The target is a putative transcriptional regulator from the Terrabacteria group.

Target sequence: MRELFHPTAEQMCLSTVLNALGDPTRLQIIKNLAHQEETTCACCNIDLTKSALSHHFKVLRESGIINVRIEGKQRFMSIRYDELDARFPGLLESVIRSI

Starting nanobody, numbered sequentially along the chain: QWQLVESGGGLVQAGGSLRLSCTASGFTPSEYGMAWYRQTAGNEREWVAFIAVSGTAYYAKSVKGRFTISRDNAKNTVYLQMNSLKPEDTAVYYCATDDDDDDFEELDHWGQGTPVTVSS

All structures and binding outcomes here are computational predictions, and none has been measured.

## Variant 1: position 54

The predicted affinity conferred by tyrosine in place of Ser54 roughly equals that of the starting design, our first template. This CDR2 serine only grazes target Glu62. Tyrosine lies against target Thr16, Val59, Glu62 and Ser63 and hydrogen bonds to the backbone of Glu62 and Ser63. The added contacts bring no evident benefit, so serine stays.

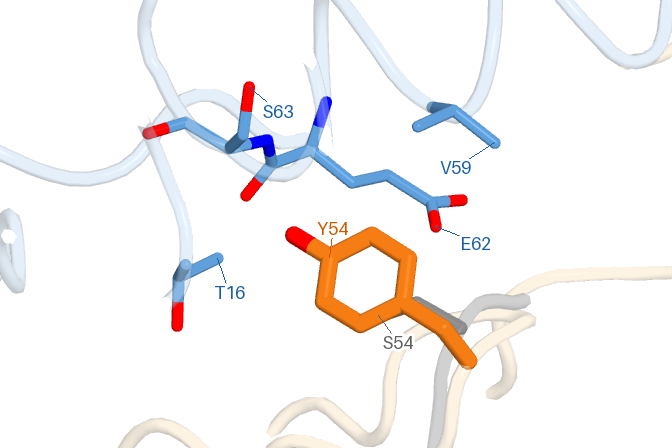
Tyrosine (orange) in place of Ser54 (gray), with target Thr16, Val59, Glu62 and Ser63 in blue. Here and below, any dashes link polar atoms that lie close in one sampled model; the discussion ignores those that don't recur across predictions.

## Variant 2: position 53

Against the target, the variant with threonine in place of Val53 is predicted to perform far worse than the template. This CDR2 valine rests on target Lys58, Val59 and Glu62, with a backbone hydrogen bond to Glu62. With threonine, the binder cannot be placed reliably. The side chains are similar in shape, so the likely cost is a polar hydroxyl where a methyl group was packed.

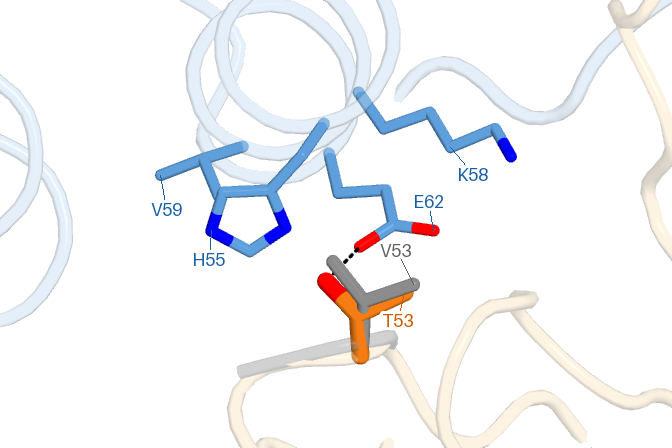
Threonine in place of Val53, beside target His55, Lys58, Val59 and Glu62.

## Variant 3: position 104

Aspartate in place of Phe104 is a predicted gain for binding. The CDR3 phenylalanine has no stable partner, whereas aspartate forms a salt bridge with target Lys73. Binder Asp103 also settles against Lys73, while binder Asp102 loses its bridge to target Arg75. Trading an idle hydrophobic ring for a complementary charge probably outweighs that loss. This variant becomes the template.

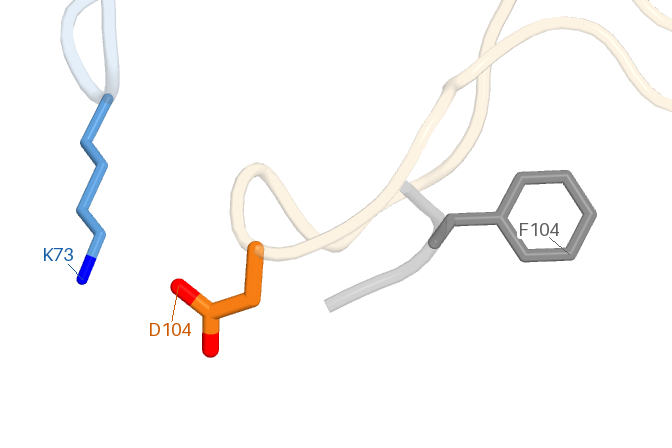
Aspartate in place of Phe104 near target Lys73, with the old binder laid onto the new pose.

## Variant 4: position 50

The computed affinity with arginine in place of Phe50 falls far below the template's. The CDR2 phenylalanine packs against target Phe5 and Glu62, and the arginine variant yields no trustworthy complex. Although arginine might seem a natural partner for Glu62, the site appears to depend more on aromatic packing.

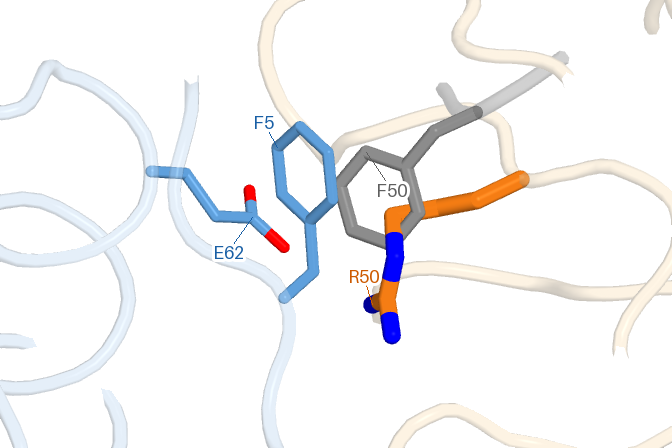
Arginine in place of Phe50, with target Phe5 and Glu62.

## Variant 5: position 102

The variant with glutamine in place of Asp102 is expected to perform on par with the template. This CDR3 aspartate only brushes target Arg2, and glutamine is just as marginal against target Arg75. Binder Asp100 loses its backbone hydrogen bond to Arg75 at no apparent cost. The swap is not kept.

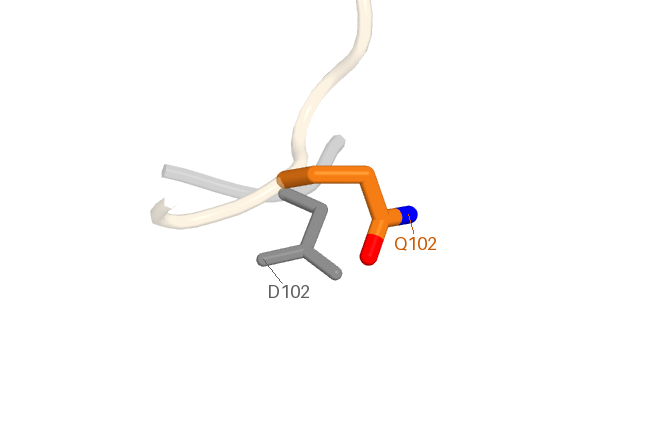
Glutamine in place of Asp102, with no target residue close enough to draw.

## Variant 6: position 28

Alanine in place of Thr28 is binding-neutral in the prediction. Neither residue holds a lasting contact from this CDR1 position, which probably explains the tolerance. Elsewhere, binder Asp103 slips off target Lys73. The template keeps threonine.

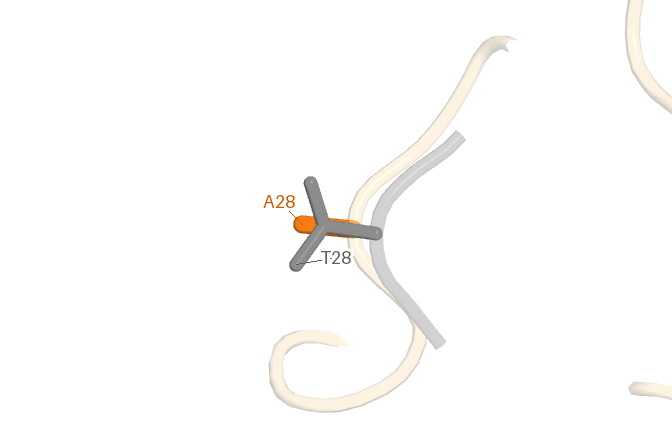
Alanine in place of Thr28, with no target residue in drawing range.

## Variant 7: position 50

The modelled affinity conferred by proline in place of Phe50 trails that of the template by a wide margin. The ring that meets target Phe5 and Glu62 is gone, and no dependable binding mode emerges. Proline may also distort the backbone, but the similar result with arginine points to the missing ring as a shared cause.

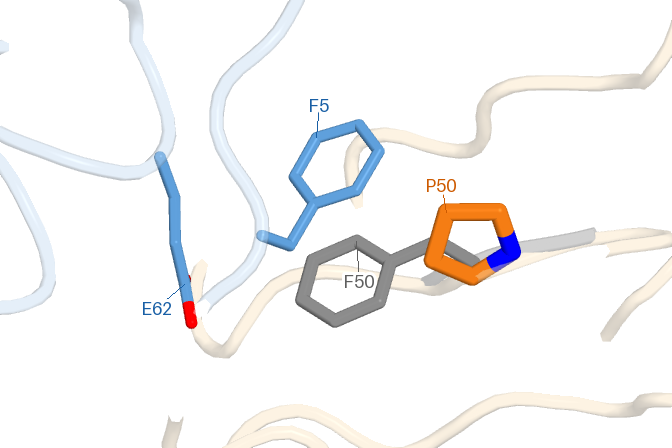
Proline in place of Phe50, laid onto the earlier design's pose beside target Phe5 and Glu62.

## Variant 8: position 53

With threonine in place of Val53, now alongside Asp104, the binder is predicted to perform far worse than the template. Valine's fit against target Lys58, Val59 and Glu62 again gives way to an uncertain pose. The added CDR3 salt bridge evidently cannot compensate.

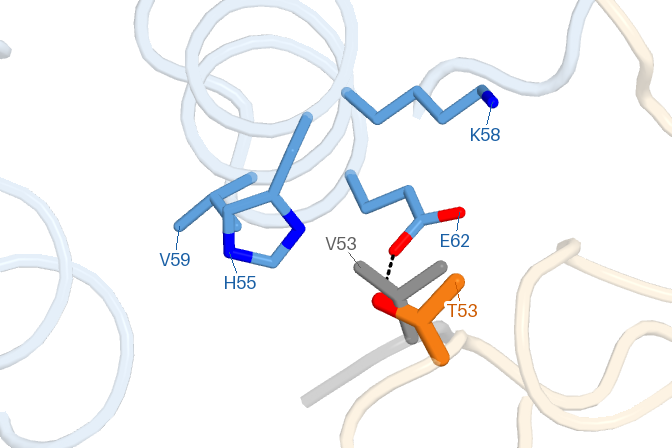
Threonine in place of Val53, with target His55, Lys58, Val59 and Glu62.

## Variant 9: position 52

Asparagine in place of Ala52 is a large predicted loss for binding. The small CDR2 alanine tucks against target Glu62, and with asparagine the complex is no longer modelled with confidence. A plausible reading is that this spot has no room for a larger, polar group.

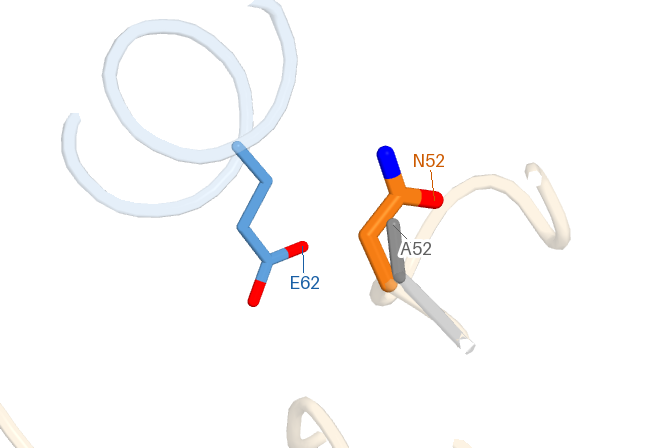
Asparagine in place of Ala52, laid onto the earlier design's pose beside target Glu62.

## Variant 10: position 103

The expected affinity with glutamate in place of Asp103 about matches the template's. The CDR3 aspartate leans on target Lys73, while the longer glutamate just reaches target Lys50, and binder Asp108 picks up contact with target Arg2. Either acid seems acceptable near these lysines, and aspartate stays.

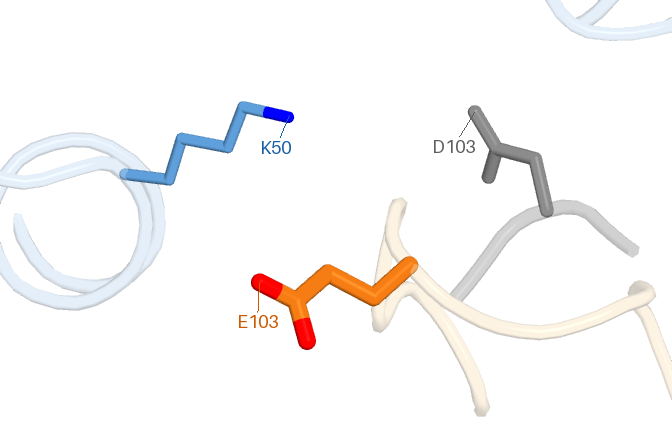
Glutamate in place of Asp103 near target Lys50, with the old binder laid onto the new pose.

## Variant 11: position 58

Against the target, the variant with leucine in place of Tyr58 is computed to perform far worse than the template. This CDR2 tyrosine covers target Phe5, Pro7 and Gln11 and hydrogen bonds to the backbone of target Glu62. Leucine leaves the binder without a convincing placement. Hydrophobicity alone appears insufficient, perhaps because leucine lacks both the broad ring and the hydroxyl.

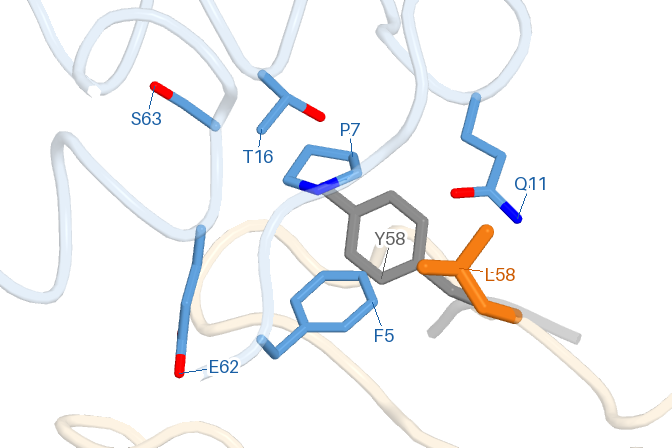
Leucine in place of Tyr58, with target residues including Phe5, Pro7, Gln11 and Glu62.

## Variant 12: position 98

Lysine in place of Asp98 is a gain for predicted binding. The CDR3 aspartate contacts target Leu4 and Phe5 and hydrogen bonds to the Phe5 backbone, but sits near the like charge of target Glu62. Lysine lies along target Met1 and Leu4 and hydrogen bonds to the Met1 backbone. Binder Asp103 also leaves target Lys73 for a salt bridge with target Lys50. Relief of repulsion and the new contacts may both contribute. This variant becomes the template.

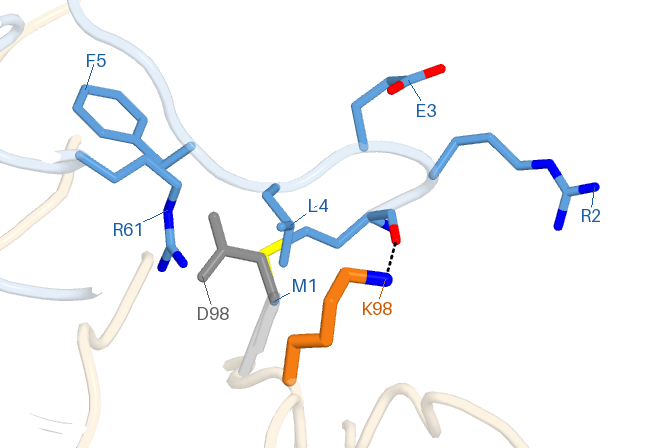
Lysine in place of Asp98, with target Met1 through Phe5 and Arg61.

## Variant 13: position 105

The predicted affinity conferred by glycine in place of Glu105 is about equal to the template's. This CDR3 glutamate pairs with target Lys73 in the starting design but has no persistent partner in the current template. Glycine has none either, so there seems little to lose. Glutamate is retained.

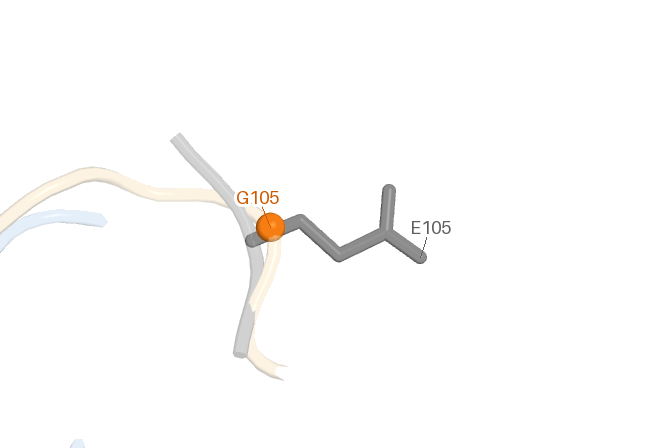
Glycine in place of Glu105, with no target residue near enough to show.

## Variant 14: position 98

The variant with asparagine in place of Lys98 is expected to perform far worse than the template. Lysine's hold on target Met1 disappears. Asparagine instead packs against target Leu4 and Phe5 and hydrogen bonds to target Arg61 and the backbone of Glu3 and Phe5. Binder Leu107 gains contact with target Arg2 and Ile70, but binder Asp100 loses its salt bridge to target Lys58. Since asparagine also avoids repelling target Glu62, lysine's advantage probably involves its reach or positive charge.

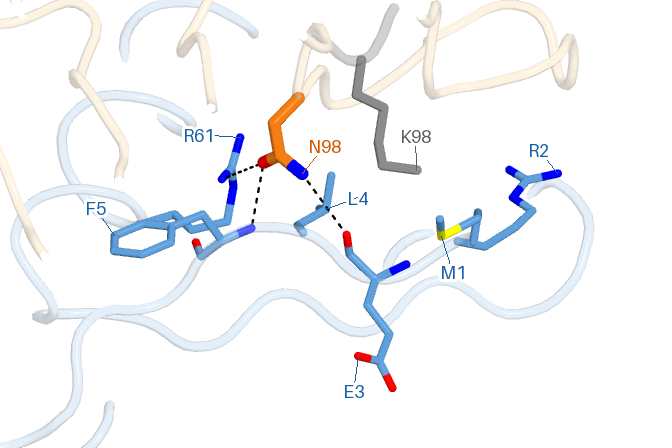
Asparagine in place of Lys98, with target Met1 through Phe5 and Arg61.

## Variant 15: position 100

Glutamine in place of Asp100 is a large loss for computed binding. This CDR3 aspartate forms salt bridges with target Lys58 and Arg61, touches Leu4 and makes a backbone hydrogen bond to Arg75. Glutamine merely skims target Leu4, Ile70 and Arg75. Binder Asp99 takes up contact with Lys58 and Arg61 but comes near the like charge of target Glu62, and binder Tyr32, Lys98 and Asp101 all lose contacts. The aspartate appears to anchor its surroundings through charge pairing.

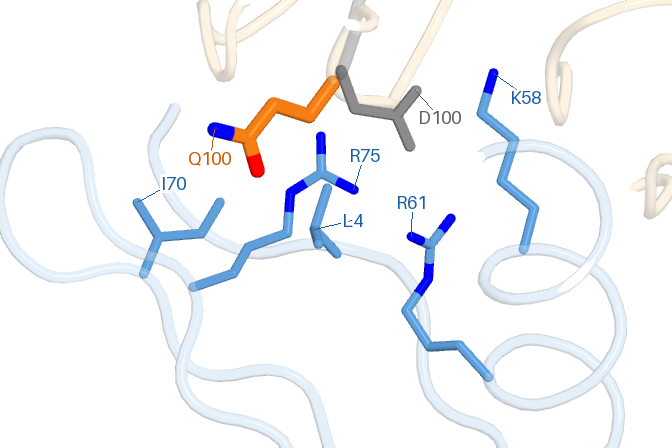
Glutamine in place of Asp100, with target Leu4, Lys58, Arg61, Ile70 and Arg75.

## Variant 16: position 29

The modelled affinity with valine in place of Pro29 is level with the template's. Neither side chain engages the target consistently, which suggests that this part of CDR1 contributes little directly. Proline stays.

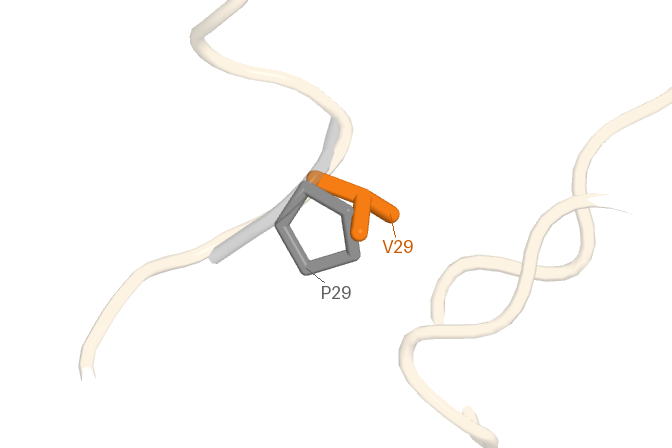
Valine in place of Pro29, with no target residue close enough to draw.

## Variant 17: position 32

Against the target, the variant with aspartate in place of Tyr32 is predicted to perform worse than the template. The CDR1 tyrosine lies against target Lys58, and aspartate replaces that packing with a salt bridge. Binder Tyr37 and Lys98 gain contacts with target Arg2, and binder Glu106 pairs with target Arg75. These gains do not explain the decline. Possibly Lys58, already paired with binder acids, benefits more from a ring along its hydrocarbon stem.

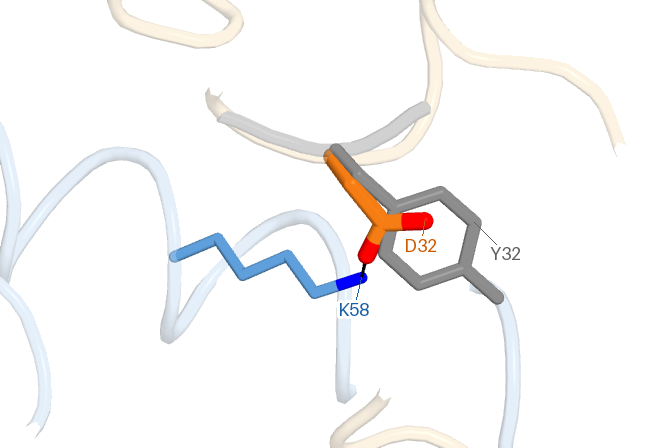
Aspartate in place of Tyr32, beside target Lys58.

## Variant 18: position 53

Isoleucine in place of Val53 is predicted to be binding-neutral. It preserves valine's packing against target Lys58 and Val59 and the backbone hydrogen bond to Glu62, and adds packing against Glu62. The site seems to accept a slightly larger side chain that remains nonpolar. The template keeps valine.

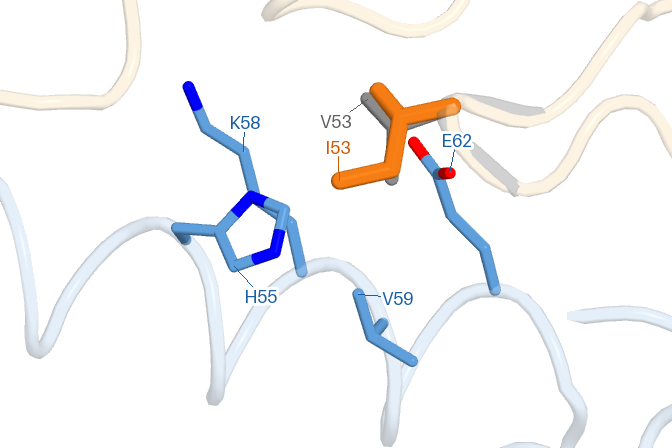
Isoleucine in place of Val53, with target His55, Lys58, Val59 and Glu62.

## Variant 19: position 53

The computed affinity conferred by threonine in place of Val53, now alongside Lys98 and Asp104, falls far short of the template's. Valine sits against target Lys58 and Val59, whereas threonine once more gives no reliable complex. Set beside the tolerated isoleucine, this implicates polarity more than size.

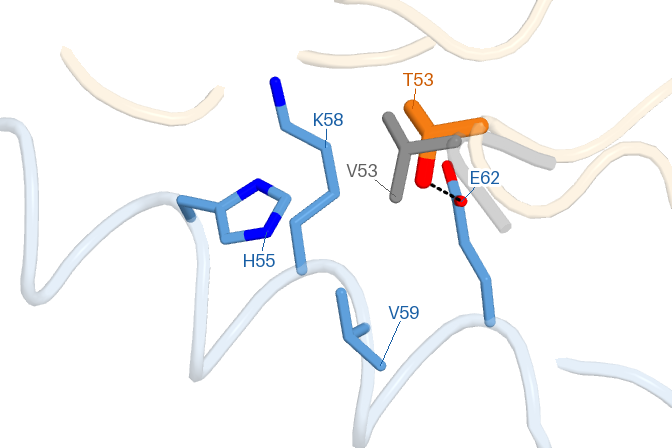
Threonine in place of Val53, near target His55, Lys58, Val59 and Glu62.

## The resulting design

The best design is variant 12, which carries aspartate in place of Phe104 and lysine in place of Asp98. Its predicted binding is far better than that of the starting nanobody, and its interface is modelled with confidence.

Final sequence: QWQLVESGGGLVQAGGSLRLSCTASGFTPSEYGMAWYRQTAGNEREWVAFIAVSGTAYYAKSVKGRFTISRDNAKNTVYLQMNSLKPEDTAVYYCATKDDDDDDEELDHWGQGTPVTVSS

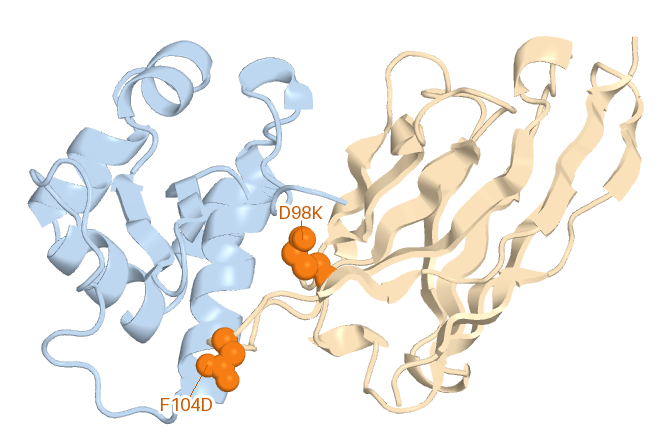
The whole final complex, with the target pale blue, the binder pale orange and the side chains that differ from the start as orange spheres.

## What the target favors

The predictions favor a closely fitted CDR2 over target Phe5 and the helix bearing Lys58, Val59 and Glu62. On the binder, that means aromatic rings at 50 and 58, a small residue at 52, and nonpolar valine or isoleucine at 53. In CDR1, tyrosine at 32 is preferred to an acid.

In CDR3, they favor charges matched to their surroundings: aspartate at 100 for target Lys58 and Arg61, aspartate over phenylalanine at 104, and lysine at 98 reaching toward target Met1. Binder positions 28, 29, 54, 102, 103 and 105 tolerate the swaps tried without improving.

The changes to avoid are removing the interface rings, putting asparagine at 52 or threonine at 53, and exchanging the charges at 98 or 100 for neutral amides. New contacts elsewhere do not by themselves mean stronger predicted binding.